Side-chain requirements for a nanobody against a DUF3343 protein

The site considered here, on the DUF3343 domain-containing protein of Coprothermobacter proteolyticus, posed a mixed chemical problem. A helical surface set several glutamates beside a leucine and a tyrosine, while a neighbouring loop offered backbone groups, an asparagine and small nonpolar side chains. A binder had to cover the nonpolar patches without leaving the polar groups around them short of partners.

The target sequence was: MEQHSTSGYYLITFPSVHHAMAFEDKARNGPLVFQLIPVPREISSSCGVAAKVQHITKEELLQLLREYNLSFSGVYFYADDGFSKPQRVL

The starting nanobody (VHH) was: QVQLQESGGGLVQAGGSLRLSCAASGSTSSIVNMGWYRQAPGKQRELVAHSTREGKAIYADSVKGRFTISRDNAKNTVYLQMNSLKPEDTAVYYCNAVVRLTPSENTRYWGQGTQVTVSS

All structures and binding outcomes described here were computed, not measured. Residues were numbered sequentially along each chain, not by an antibody scheme.

In the starting model, framework residues Tyr37, Gln44, Leu47 and Asp61 met the target's helical surface, as did Ile58 of CDR2. Binder Asn33, His50, Thr52, Val98 and Asn106 lay against the loop, and binder Arg108 reached both regions. Each design was made from the current lead, the highest-ranking sequence up to that point, and compared with it.

1. Asn33→Ser shortened a CDR1 residue that hydrogen-bonded to the backbone of target Asn29 and rested against target Gly30 and Pro31. The result was a large predicted gain, and the design became the current lead. Serine kept the hydrogen bond but gave up the other contacts. The pose shifted: binder Ile58 reached target Pro31, binder Val98 moved from target Pro31 to Val33, and binder His50 stopped packing against target Tyr68. The smaller side chain probably let the nanobody settle more comfortably against the loop.

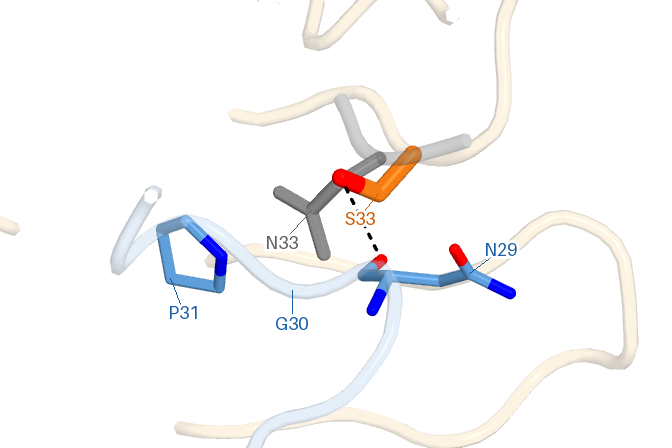
Asn33→Ser beside target Asn29, Gly30 and Pro31, with the old side chain in gray, the new one in orange and target residues in blue. Here and below, any dashes link polar atoms that lie close in one sampled model; the text counts only contacts that most of the models share.

2. Ile58→Phe placed an aromatic ring in CDR2, where isoleucine contacted target Pro31, Glu67 and Tyr68. This design ranked far lower and was set aside. Phenylalanine only grazed target Glu67, which lost both its hydrogen bond to the backbone of binder Asp61 and its salt bridge with binder Lys64. The ring was probably too bulky to sit against the helix.

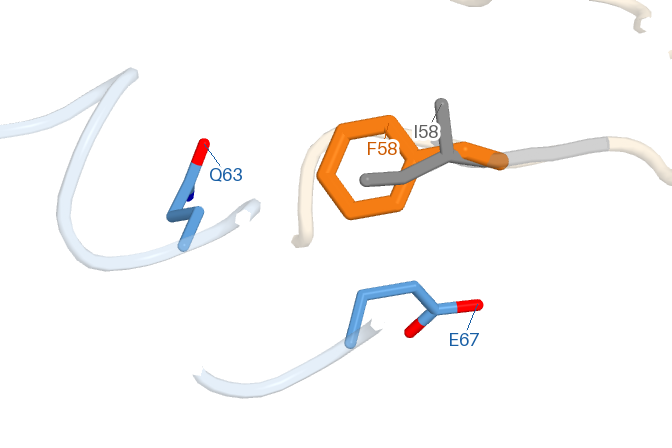
Ile58→Phe near target Gln63 and Glu67, with the old binder superimposed on the new pose.

3. Glu54→Gln removed the charge from a CDR2 residue with no persistent target contact. The variant was predicted to bind worse and was not kept. Glutamine made no lasting contact either, but binder Ser33 lost its hydrogen bond to target Asn29, while binder Val98 gained contact with target Pro31. The cost may therefore have been indirect.

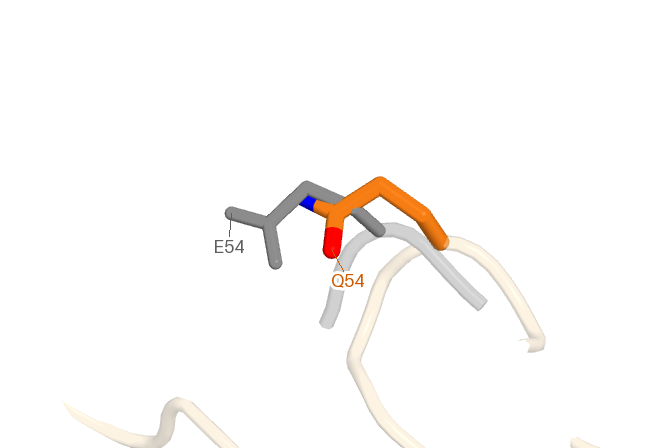
Glu54→Gln, with no target residue close enough to be drawn.

4. Ile58→Leu moved the branch point of the side chain lying against target Pro31, Glu67 and Tyr68. It gave a better predicted binder, which became the current lead. Leucine held the two helix contacts and released target Pro31, whose backbone gained a hydrogen bond from binder Arg108. The binder's Lys64 salt bridge and its Val98 contact with target Val33 were lost. Leucine's shape may have suited the helix well enough to outweigh these losses.

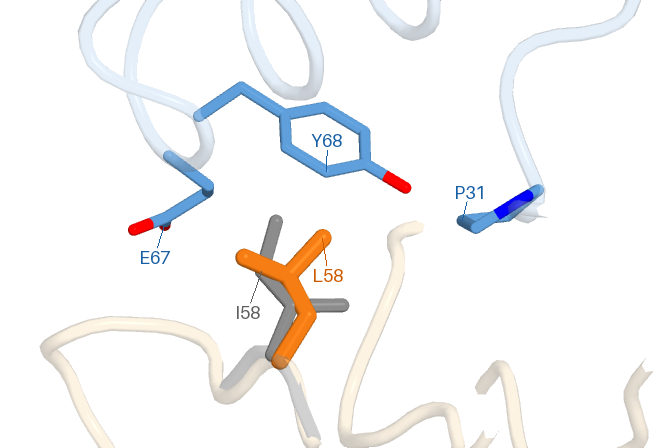
Ile58→Leu with target Pro31, Glu67 and Tyr68.

5. Thr52→Asp introduced a negative charge at a CDR2 position that lightly touched target Asn29. A large predicted loss followed, and threonine stayed. Aspartate touched Asn29 just as lightly. Binder Ser33 and Val98 gained loop contacts, but binder Arg108 lost its hydrogen bond to target Pro31. A carboxylate near the interface may have shed water without finding a compensating partner.

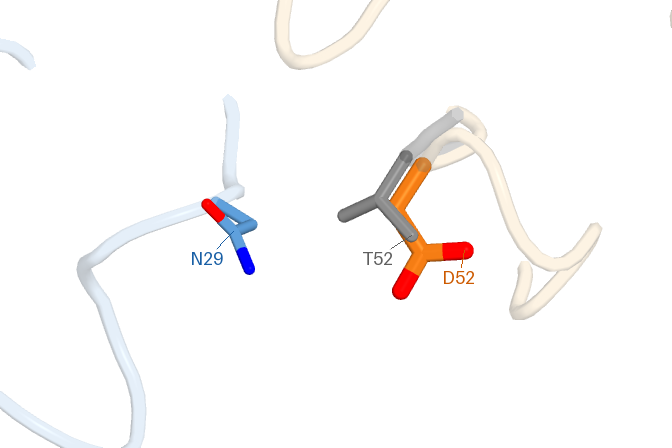
Thr52→Asp beside target Asn29.

6. Tyr59→Val replaced a CDR2 aromatic residue that only brushed target Glu67. The design ranked higher and was carried forward as the current lead. Valine made the same marginal contact, and the other contacts were unchanged, so they did not explain the result. One possibility was that a β-branched residue steadied the strand carrying binder Leu58.

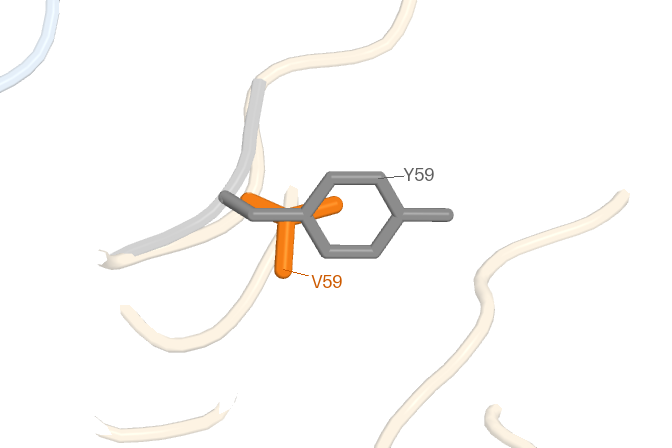
Tyr59→Val, with no target residue near enough to show.

7. Thr52→Asp was next made alongside binder Val59, again replacing a threonine in faint contact with target Asn29. It was predicted to destabilize the complex and was dropped. Aspartate gained no firmer contact, and the bond from binder Arg108 to target Pro31 again disappeared. The repetition suggested that aspartate suited this position poorly in either background.

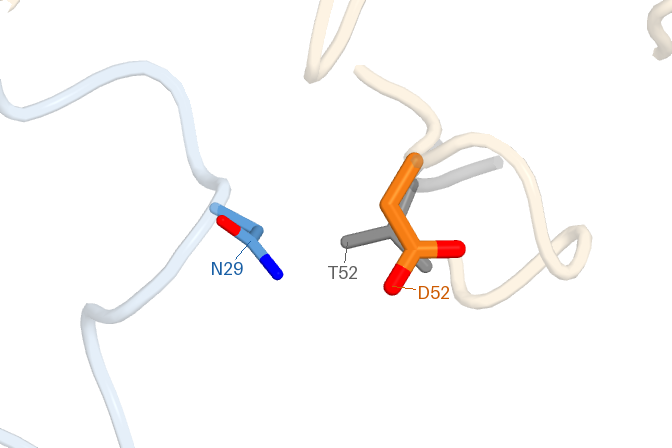
Thr52→Asp in the Val59 binder, shown with target Asn29.

8. Asn106→Gln lengthened by one methylene a CDR3 residue that lay against target Val33. The variant was a poorer predicted binder, so the current lead stood. Glutamine merely skimmed target Asn29 and Val33, and binder Arg108 lost its bond to target Pro31. The longer, more flexible amide apparently could not reproduce the fit of asparagine.

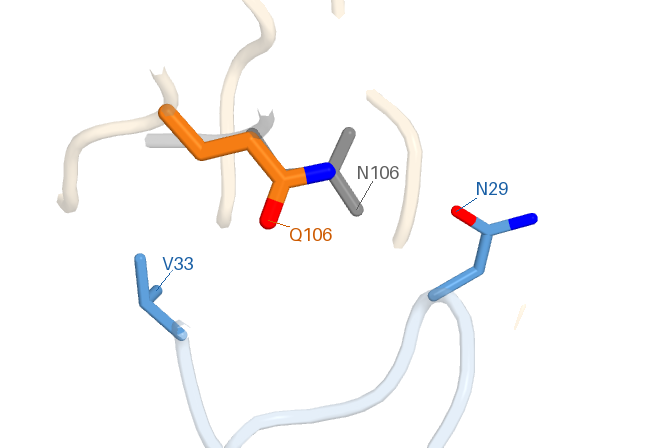
Asn106→Gln with target Asn29 and Val33.

9. Arg100→Ser removed a long, cationic CDR3 side chain that just reached target Asn29. This was a predicted loss, and arginine was retained. Serine had no lasting target contact. Binder Ser33 gained contacts with target Gly30, and binder Val98 with target Pro31, but the hydrogen bond from binder Arg108 to Pro31 was lost. Arg100 may have helped to position CDR3 despite touching little itself.

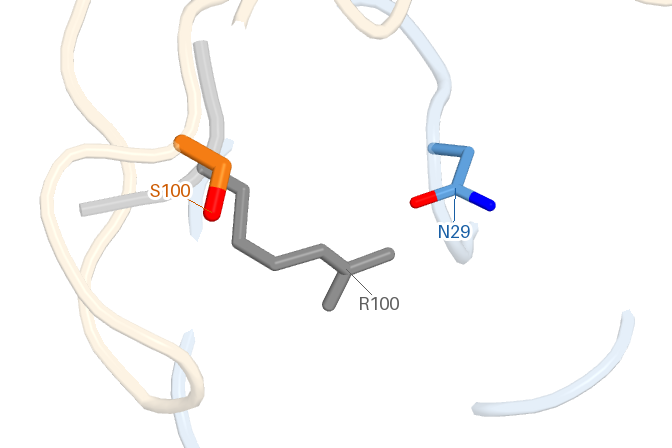
Arg100→Ser near target Asn29.

10. Lys56→Arg preserved the positive charge of a CDR2 residue that grazed target Lys26. Predicted binding was essentially unchanged, and the mutation was not adopted. Arginine did form a hydrogen bond to the backbone of target Arg28, but at the rim of the interface such a bond may have been worth little more than one to water.

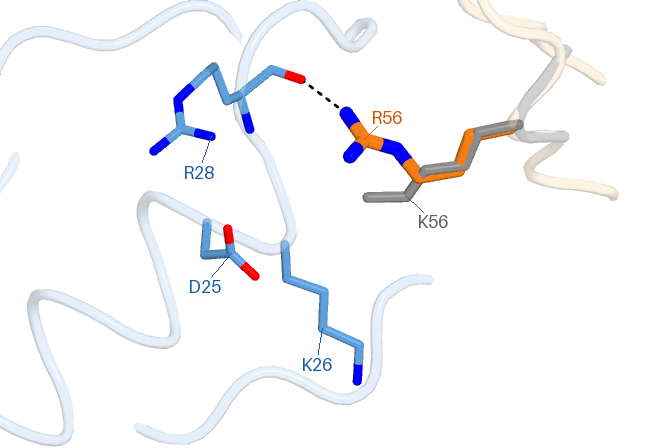
Lys56→Arg with target Asp25, Lys26 and Arg28.

11. Thr102→Ser took a methyl group from a CDR3 residue that made no consistent target contact. The design ranked about level with the current lead, which stayed in place. Serine also remained clear of the target, so the methyl group probably mattered little.

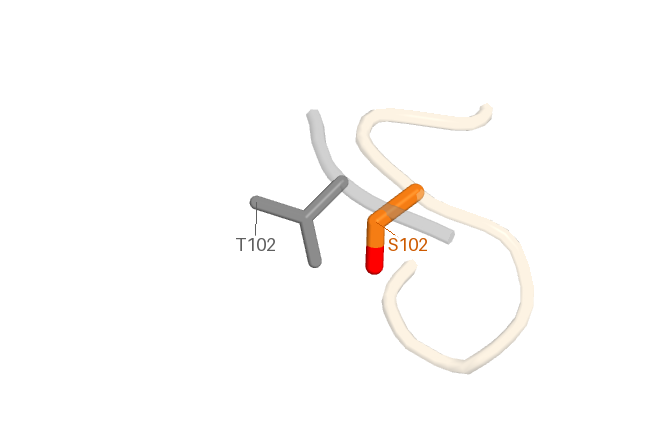
Thr102→Ser, with no target residue within drawing range.

12. Ser104→Asn exchanged a hydroxyl for an amide where CDR3 lightly touched target Gln35. There was no appreciable predicted gain or loss, and serine was kept. The contact remained marginal, suggesting a peripheral position that tolerated either small polar residue.

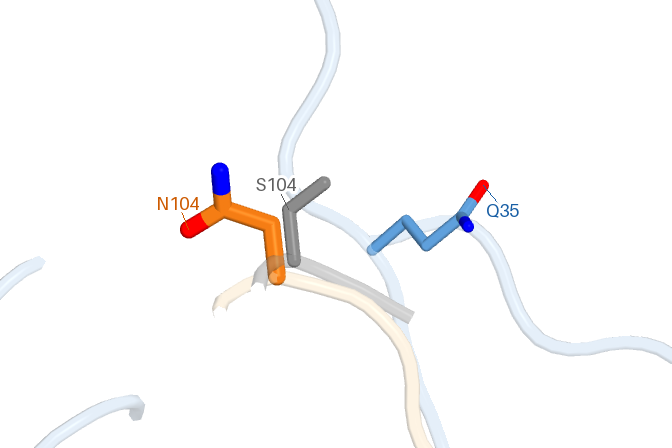
Ser104→Asn beside target Gln35.

13. Val32→Gly deleted a CDR1 side chain that rested on target Asn29. The variant was predicted to bind far worse and was discarded. Glycine scarcely reached Asn29, and the pose moved. Binder Ser33 lost its hydrogen bond and binder Asn106 left target Val33, although new contacts formed with target Gly30 and Pro31. Valine probably supplied both packing and a restraint on the CDR1 backbone.

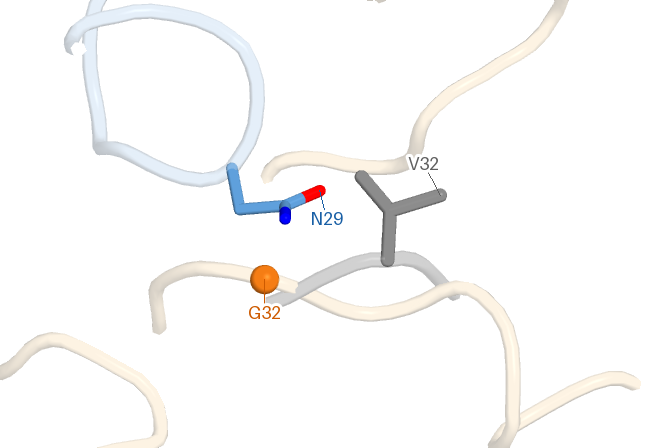
Val32→Gly with target Asn29.

14. Val32→Phe enlarged the same side chain next to target Asn29. It was predicted to destabilize the complex greatly, and valine remained. The ring still lay against Asn29, but binder Ser33 and Arg108 lost their hydrogen bonds to the loop backbone, and Ser33 came against target Gly30. Together with the glycine result, this implied that the position needed a side chain of intermediate size.

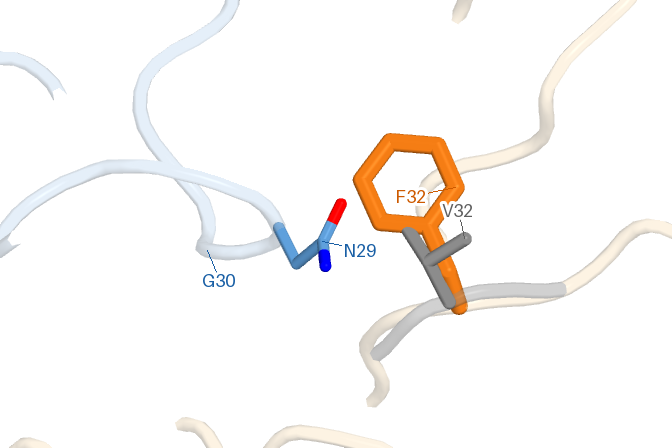
Val32→Phe with target Asn29 and Gly30.

15. Leu58→Ile restored the starting residue where leucine contacted target Glu67 and Tyr68. The reversion ranked lower, so leucine was retained. Isoleucine touched the same two residues, leaving the difference unexplained by contacts. The order agreed with design 4, however, and suggested a preference for leucine's branching.

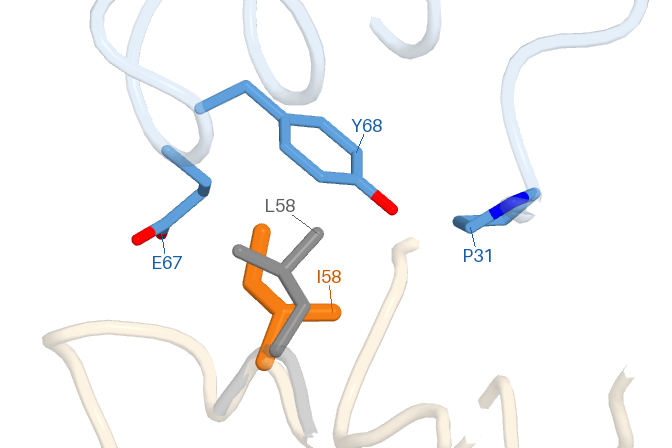
Leu58→Ile with target Pro31, Glu67 and Tyr68.

16. Ser33→Asn returned the original amide to the position that hydrogen-bonded to the backbone of target Asn29. This made a far poorer predicted binder, and serine stayed. Asparagine kept the bond and added contact with target Gly30, and the pose shifted. As in design 1, the larger residue touched more of the loop but seemed to seat the nanobody less well.

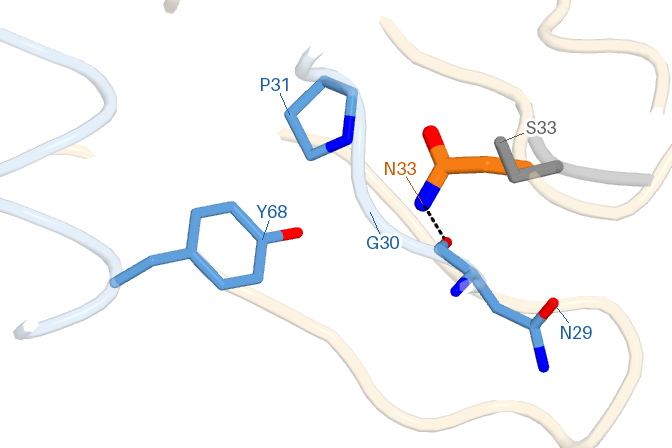
Ser33→Asn with target Asn29, Gly30, Pro31 and Tyr68.

17. Val59→Gln put a longer, polar side chain where valine brushed target Glu67. The predicted loss was large, and the current lead was unchanged. Glutamine made no persistent target contact, but losing so faint a touch hardly accounted for the outcome. Valine's advantage over both tyrosine and glutamine was consistent with a structural role within the nanobody.

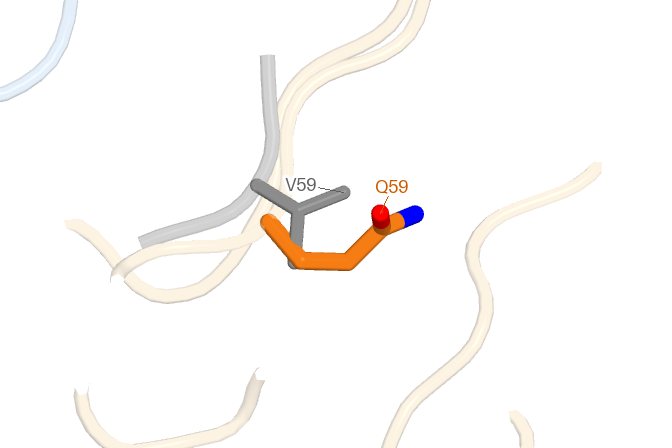
Val59→Gln, with no target residue close enough to appear.

The best design overall was design 6, which carried Asn33→Ser + Ile58→Leu + Tyr59→Val. It ranked far higher than the starting nanobody, and its interface was predicted with confidence.

Its sequence was: QVQLQESGGGLVQAGGSLRLSCAASGSTSSIVSMGWYRQAPGKQRELVAHSTREGKALVADSVKGRFTISRDNAKNTVYLQMNSLKPEDTAVYYCNAVVRLTPSENTRYWGQGTQVTVSS

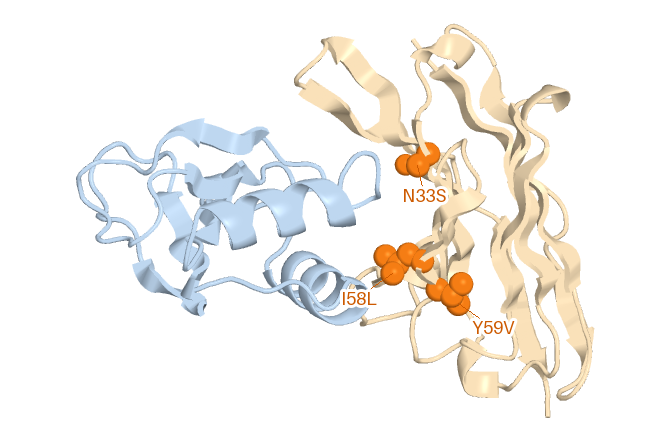
The whole final complex, with the target in pale blue, the binder in pale orange and the side chains that differ from the start as orange spheres.

The predictions favored a binder that held both parts of the site. On the helical surface, binder Tyr37 hydrogen-bonded to target Glu60, binder Gln44 lay against target Glu59, and binder Leu47 covered target Leu64. The backbones of binder Leu47 and Asp61 bonded to target Gln63 and Glu67, respectively. Binder His50 covered target Pro31, while binder Arg108 linked the two regions through a salt bridge with target Glu60, contact with target Val33 and hydrogen bonds to the backbones of target Pro31 and His55. None of these binder positions was mutated, so their importance was inferred from the models alone.

Among the positions varied, the predictions favored fit over added contact. The preferred binder had a medium-sized valine at 32, a small hydrogen-bonding serine at 33, leucine at 58 against the helix, valine at 59 and the shorter amide, asparagine, at 106. It also kept Thr52, Glu54 and Arg100, although they touched the target little or not at all, whereas conservative mutations at 56, 102 and 104 were neutral. The predictions disfavored phenylalanine at 32 or 58, glycine at 32, asparagine at 33, aspartate at 52 and glutamine at 59. More generally, they argued against mutations that cost binder Ser33 or Arg108 its hydrogen bond to the target's loop backbone.